The starting design is a helical minibinder of 81 residues, set against the Gp37 protein from Betaproteobacteria.

Target sequence: MIDTRAVLKDVAERLRAAIPEVEVALTPERPQAWRLNHPRAALLVAYGGSRYGDARDADLVVQERVLRVHVYVVARALHDAYGAVPLVDAAADALLGLRATNCGRMRLVSDRFVSEEAGIWTYELVFEAETLAIEDRDLSAVPRLARVTADYGFEQEAPP

Starting design: SLRDEVRALVEASVEEGDFEDLERAIFSASLETLKVIKEVLEEVFEELKEDREKNEQGLSMLGVFIFIAGQFIEAKEEAEQ

Modelled complex:
């Protein structure tokens, strides 16, 4: 089960709650219709990919997964109350330890200065969270067999 | 052409899941180049919607880059006045 969108939504919601004064954005369904206002600052949440561990092959395929989230801080000032640097610190404080949907506690991997262009300061934070990738098998067929086993005991000779 | 080169860069970034070169191009581009980059980002973004599960990283990253490019374009145009 892959829950990437749920994780991104949880991150954006936590950032909005912690820093209500700035715009927090996830990629919209229609970016061409996305009205890019000139906010003093914005926090942009993006999915940075995942790393997967070896498959553990029992009844279902299961892999460890490390999900990466990028937060871009885009601000028109560096050091005032809504400047890029205070926002980097605020975003880190808000997200460190967050338990997004089906994830362990989120950890900060890095932050860095990206650019200054025409008075716009951009920083990037990278976070990681551990989760699992689990085979999404059609359980409607399997639960019927499992229900019979659980209810009446598992027996090969007496299928219902 | 510049547009063809930009498109190749965007497509490679999405295919490889590695956006460092694209990020660098956006943050170092002239105003006119940045407008081309933004147009191509938007075109590829729309194409990626055809398989959202396969393209979740690409959609997410390109969307952020479209927003950033838009902010830079507007700031650069304002500075020219």
């Amino acid at each position: 089960m892959i829950d990437t969108r749920a994780v991104l939504k949880d991150v954006a919601e936590r950032l909005r709650a912690a820093i209500p004064e700035v715009e927090v954005a996830l990629t919209p369904e229609r970016p061409q219709a996305w009205r890019l206002n000139h906010p003093r600052a914005a926090l942009l949440v993006a999915y940075g990919g995942s790393r997967y561990g070896d498959a553990r092959d029992a009844d279902l395929v299961v892999q460890e997964r490390v999900l990466r989230v990028h937060v871009y801080v885009v601000a028109r000032a560096l050091h005032d109350a809504y400047g890029a640097v205070p926002l980097v610190d605020a975003a880190a404080d808000a997200l460190l330890g967050l338990r997004a949907t089906n994830c362990g506690r989120m950890r900060l991997v890095s932050d860095r200065f990206v650019s200054e262009e025409a008075g716009i300061w951009t920083y990037e934070l990278v976070f990681e969270a551990e989760t699992l990738a689990i085979e999404d098998r059609d359980l409607s067929a399997v639960p019927r067999l499992a229900r019979v086993t659980a209810d009446y005991g598992f027996e090969q000779e007496a299928p219902p | 052409s510049l547009r063809d080169e930009v498109r190749a860069l965007v497509e490679a970034s999405v295919e490889e899941g590695d956006f460092e070169d694209l990020e660098r191009a956006i943050f170092s581009a002239s105003l006119e180049t940045l407008k081309v980059i933004k147009e191509v980002l938007e075109e590829v973004f729309e194409e990626l919607k055809e398989d959202r599960e396969k393209n979740e990283q690409g959609l997410s990253m390109l969307g952020v880059f479209i927003f950033i490019a838009g902010q830079f374009i507007e700031a650069k145009e304002e500075a020219e006045q």

The binder's fourth helix lies across the target's strands, over Leu44, Ala46 and Tyr72, and reaches the loop bearing Trp34 and Leu36. Helix 2 meets the target around Val114, and helix 3 meets it around Glu29 and Pro31. Every structure and every effect on binding here is a computed estimate, not a measurement.

Each step makes one substitution in the binder and compares the variant with the baseline, the best design so far.

## Step 1: G63N

Problem: Gly63, in binder helix 4, just grazes target Thr27. Would G63N hurt how this binder sticks to the target?

Solution: Yes, it's predicted to hurt badly, so Gly63 stays. The variant cannot be placed reliably on the target, leaving no new contacts to read. Perhaps the helix lies too close here to admit asparagine's side chain.

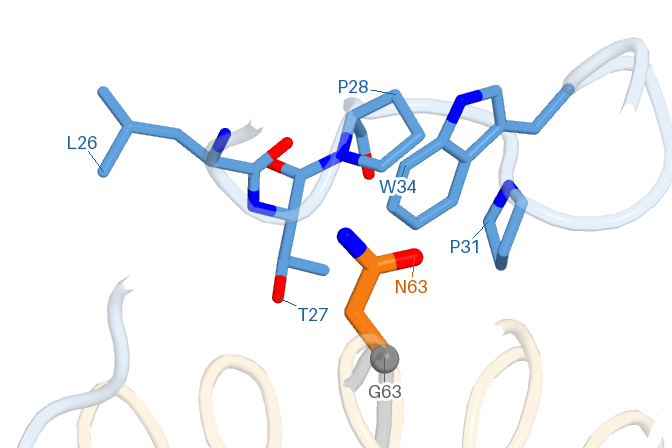
G63N is laid onto the baseline pose, with the old residue gray, the new one orange and target Thr27, Pro28, Pro31 and Trp34 blue. In every panel, a dashed line is a polar contact in that particular model; the description keeps to bonds found in a majority of the models.

## Step 2: A75Q

Problem: Further along helix 4, Ala75 rests on target Ile120. Would you expect A75Q to destabilise the complex?

Solution: Yes, the complex is predicted to be less stable, and we keep alanine. Glutamine touches target Ala118 as well as Ile120, but binder Lys76 stops packing against target Glu117. Fitting in a longer polar side chain may cost more than it returns.

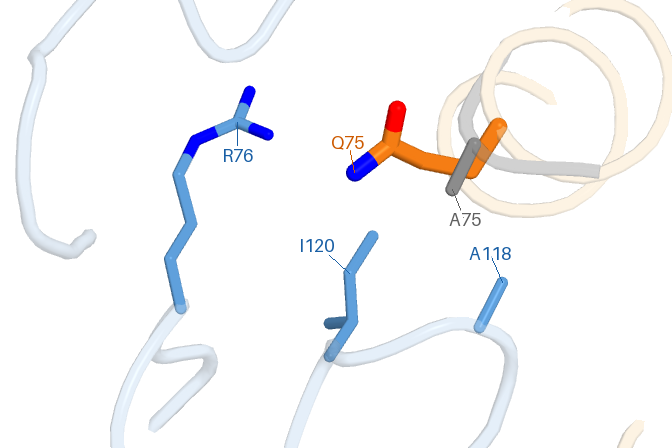
A75Q is shown with target Arg76, Ala118 and Ile120.

## Step 3: F27D

Problem: Phe27, in binder helix 2, covers target Val114, Ser115 and Thr122. Is the F27D variant worse at binding than the baseline?

Solution: Yes, far worse in the prediction, so Phe27 remains. Aspartate only brushes target Ser115 and Glu116. A short, charged group probably cannot replace the ring's broad nonpolar surface.

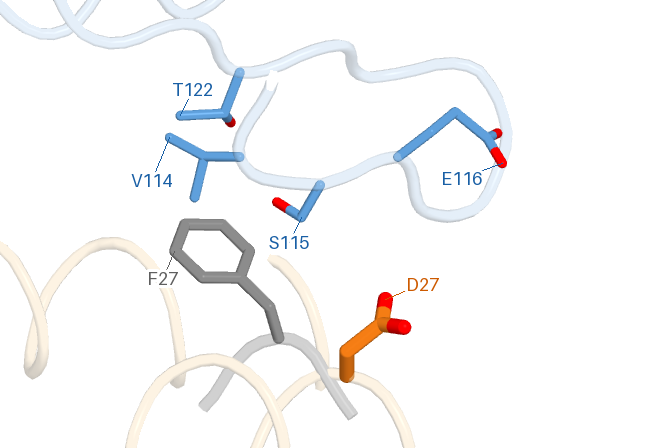
F27D appears beside target Val114, Ser115, Glu116 and Thr122.

## Step 4: Q57F

Problem: Gln57, early in binder helix 4, lies along target Tyr47, Gly48 and Gly49 and hydrogen-bonds to the Gly48 backbone. Is the effect of Q57F on affinity positive, negative, or null?

Solution: The predicted effect is strongly negative, and the baseline stands. Phenylalanine meets the same residues but cannot make the hydrogen bond, a likely part of the cost. Its bulk may also shift the binder, since binder Glu23 loses its hydrogen bond to target Tyr72.

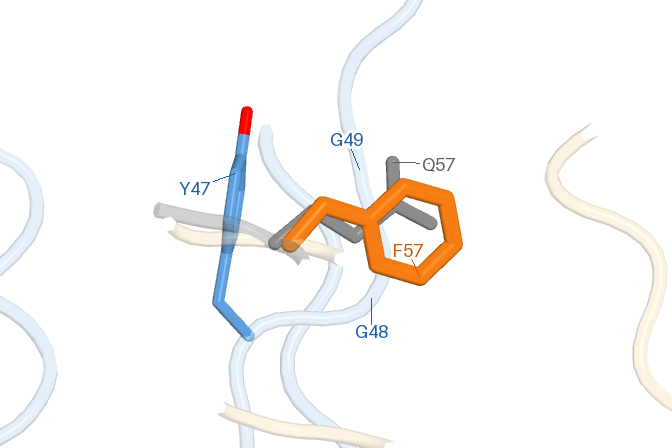
Q57F is drawn against target Tyr47, Gly48 and Gly49.

## Step 5: M61R

Problem: Met61, in binder helix 4, makes only glancing contact with target Ala46, Tyr47, His70 and Tyr72. Would M61R hurt the binder's grip?

Solution: Yes, it's predicted to hurt severely, and Met61 is retained. No trustworthy arrangement of the complex emerges, so contacts cannot tell us why. One possibility is that arginine forces a bulky charge into a sheltered space.

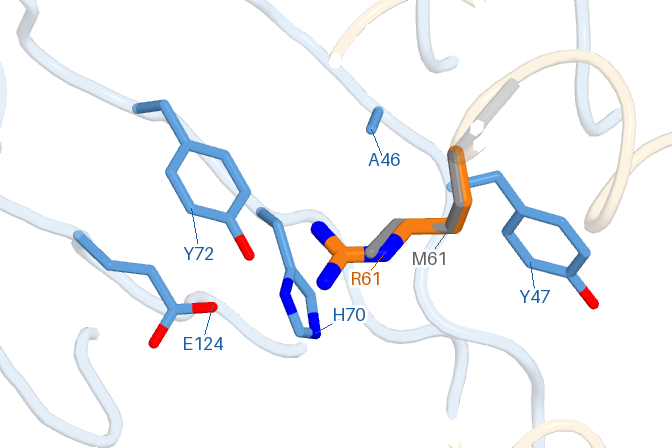
M61R is laid onto the baseline pose near target Ala46, Tyr47, His70 and Tyr72.

## Step 6: E23F

Problem: Binder Glu23, in helix 2, hydrogen-bonds to target Tyr72, forms a salt bridge with Arg112 and touches Val114, while sitting near the like-charged Glu124. Would you expect E23F to destabilise the complex?

Solution: Yes, the modelled complex is destabilised, so glutamate stays. The ring leans on target Tyr72 and Val114, and binder Glu20 takes over the bridge to Arg112. Apparently this does not repay the loss of the original polar contacts.

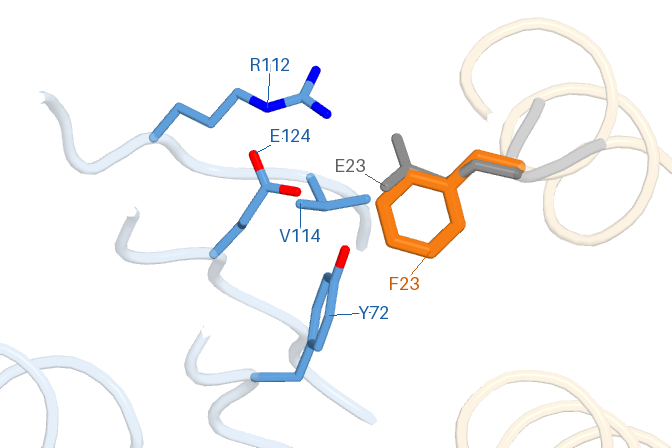
E23F is shown among target Tyr72, Arg112, Val114 and Glu124.

## Step 7: Q71I

Problem: Gln71, in binder helix 4, skims target Leu36, Pro39, Arg76 and Ile120. Is the Q71I variant worse at binding than the baseline?

Solution: No, it's predicted to be better, and Q71I joins the baseline. Isoleucine settles against target Leu36 and Val74, while binder Ile68 gives up Val74 and binder Phe65 gains target Tyr72. A branched hydrocarbon probably suits this greasy patch better than an amide does.

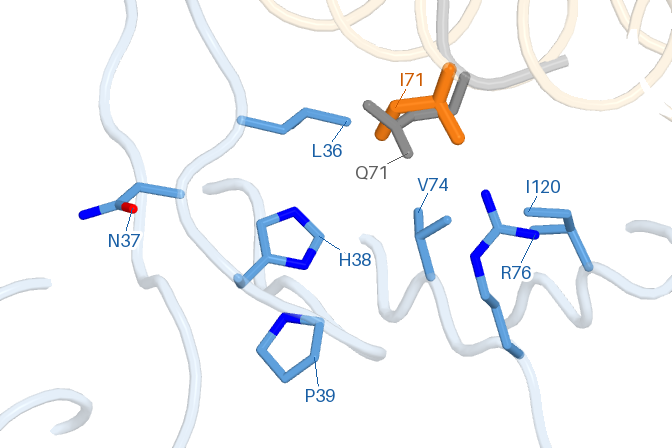
Q71I appears with target Leu36, Pro39, Val74, Arg76 and Ile120.

## Step 8: Q57I

Problem: Binder Gln57 still lines target Tyr47 to Gly49 and bonds to the Gly48 backbone. Is the effect of Q57I on affinity positive, negative, or null?

Solution: Negative, as computed, so we keep glutamine. Isoleucine touches target Tyr47 and Gly49 but loses Gly48. Both nonpolar replacements give up the backbone hydrogen bond, which suggests that it matters.

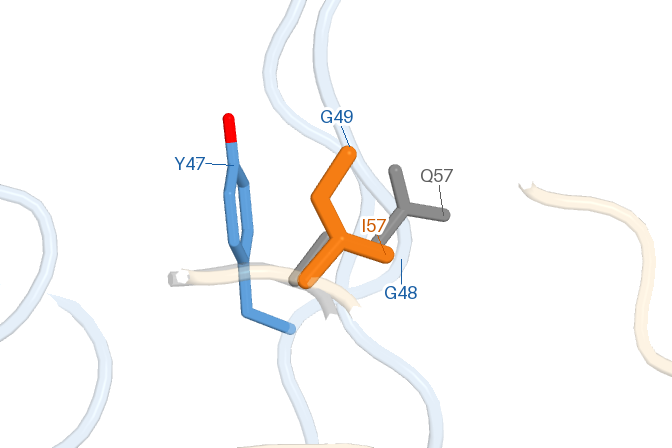
Q57I is shown beside target Tyr47, Gly48 and Gly49.

## Step 9: F67Y

Problem: Phe67, in binder helix 4, nestles against target Trp34, Leu36 and Leu44. Would F67Y hurt how the binder sticks?

Solution: No, no real effect is predicted, and the baseline is unchanged. Tyrosine keeps those contacts and adds a hydrogen bond to the target's own Glu23. That bond may only offset the cost of taking the hydroxyl out of water.

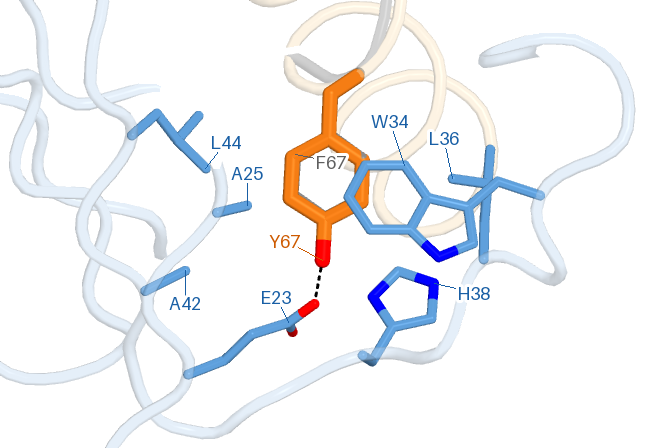
F67Y is drawn with target Glu23, Trp34, Leu36 and Leu44.

## Step 10: F27L

Problem: Return to binder Phe27, on target Val114, Ser115 and Thr122. Would you expect F27L to destabilise the complex?

Solution: Yes, a large loss of stability is predicted, and phenylalanine stays. Leucine holds target Val114 and Ser115 but, like aspartate, misses Thr122. Being nonpolar seems insufficient without the ring's reach and flat shape.

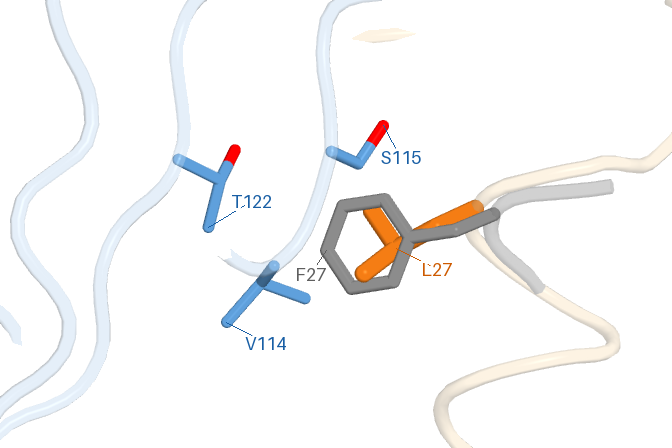
F27L appears against target Val114, Ser115 and Thr122.

## Step 11: K49R

Problem: In the current baseline, Lys49 of binder helix 3 lies against target Glu29, pairing with its charge and hydrogen-bonding to its backbone. Is the K49R variant worse at binding?

Solution: No, the two are predicted to be comparable, and lysine remains. Arginine keeps only the backbone hydrogen bond, so the salt bridge may contribute little.

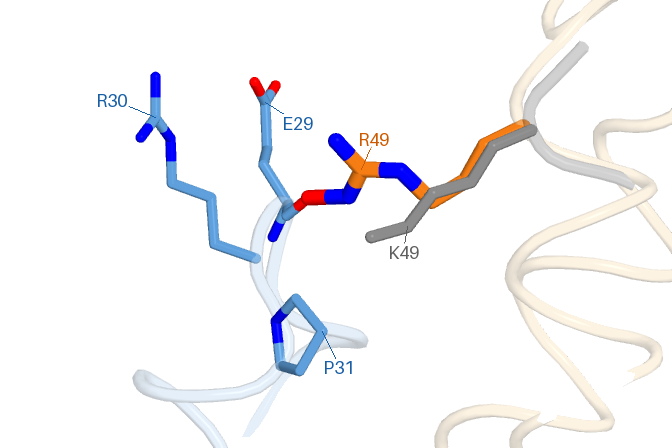
K49R is shown near target Glu29, Arg30 and Pro31.

## Step 12: R52K

Problem: Arg52, in the binder loop before helix 4, also forms a salt bridge with target Glu29. Is the effect of R52K on affinity positive, negative, or null?

Solution: The predicted effect is about null, so the substitution is not carried forward. Lysine makes the same bridge, as we might expect of another long, positive side chain.

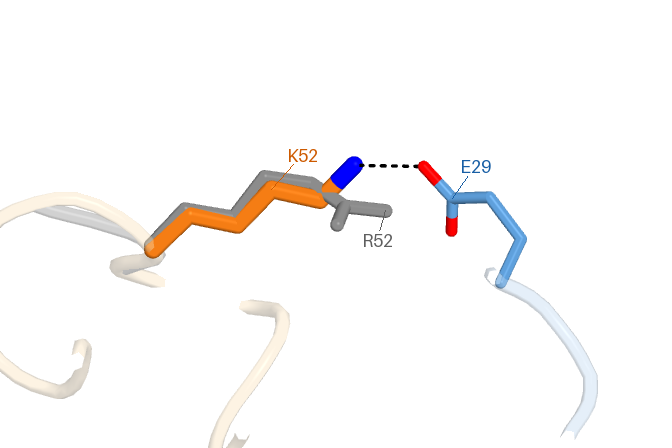
R52K is drawn with target Glu29.

## Step 13: F67M

Problem: Consider binder Phe67 again, against target Trp34, Leu36 and Leu44. Would F67M hurt the binder's hold?

Solution: No, it's actually predicted to help, and F67M enters the baseline. Methionine keeps target Trp34 and Leu44 and trades Leu36 for Pro28 and Pro31. The backbone of binder Val64 also gains a hydrogen bond to target Thr27, and binder Ile71 reaches target Trp34. A flexible chain plausibly follows this loop more closely than either aromatic ring can.

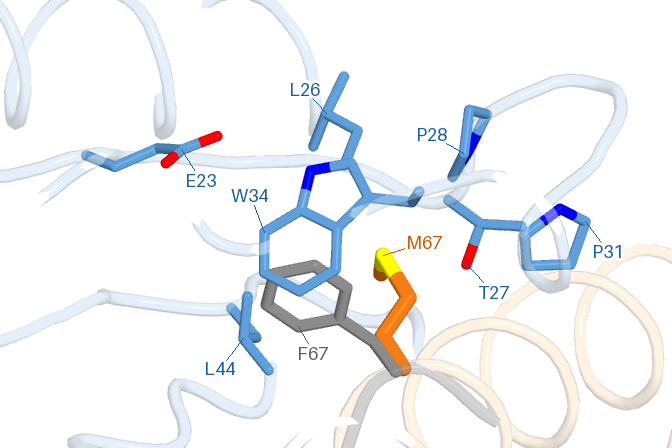
F67M appears among target Thr27, Pro28, Pro31, Trp34 and Leu44.

## Step 14: M61L

Problem: Binder Met61 remains in light contact with target Ala46, Tyr47, His70 and Tyr72. Would you expect M61L to destabilise the complex?

Solution: No, computed stability stays about the same, and we keep methionine. Leucine presses on target Ala46, while the bond from binder Val64 to target Thr27 disappears. Given the arginine result, this space seems to prefer a moderately sized nonpolar residue.

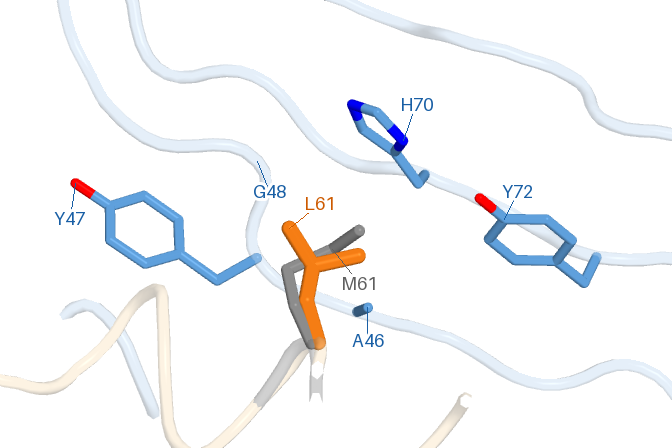
M61L is shown with target Ala46, Tyr47, His70 and Tyr72.

## Step 15: R52I

Problem: Binder Arg52 still pairs its charge with target Glu29. Is the R52I variant worse at binding than the baseline?

Solution: No, their predicted binding is comparable, and arginine stays. Isoleucine merely grazes target Arg5, and both binder positions 49 and 52 lose their salt bridges to Glu29. Those bridges are probably worth little, perhaps because water competes for the charges.

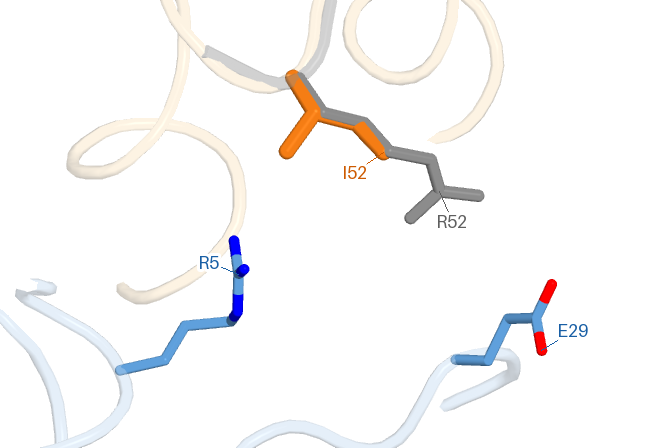
R52I is drawn with target Arg5 and Glu29.

## The resulting design

The best design of the series is F67M/Q71I. It is predicted to bind far better than the starting design, and its interface is modelled with confidence.

Final sequence: SLRDEVRALVEASVEEGDFEDLERAIFSASLETLKVIKEVLEEVFEELKEDREKNEQGLSMLGVFIMIAGIFIEAKEEAEQ

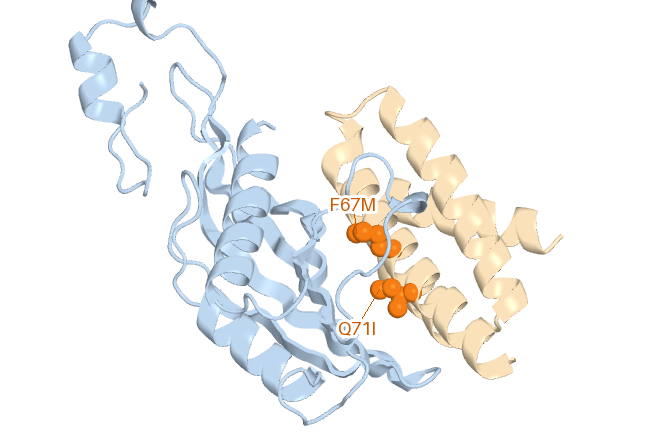
The whole final complex shows the target in pale blue and the binder in pale orange, with the F67M/Q71I side chains as orange spheres.

So what does this target want from a binder? The predictions favor a nonpolar face on helix 4, with Val64 and Ile68 over the strands, a flexible methionine at 67 beside target Pro31 and Trp34, and isoleucine at 71 against target Leu36 and Val74. Around that core, they favor the binder's Phe27 ring reaching target Thr122, its Gln57 bonding to the target's Gly48 backbone, and its Glu23 engaging target Tyr72 and Arg112.

They also favor keeping binder positions 63 and 75 small and position 61 nonpolar, while 49 accepts arginine and 52 can do without its charge. They argue against shrinking Phe27, putting arginine at 61, or trading the polar contacts at 23 and 57 for hydrophobic bulk.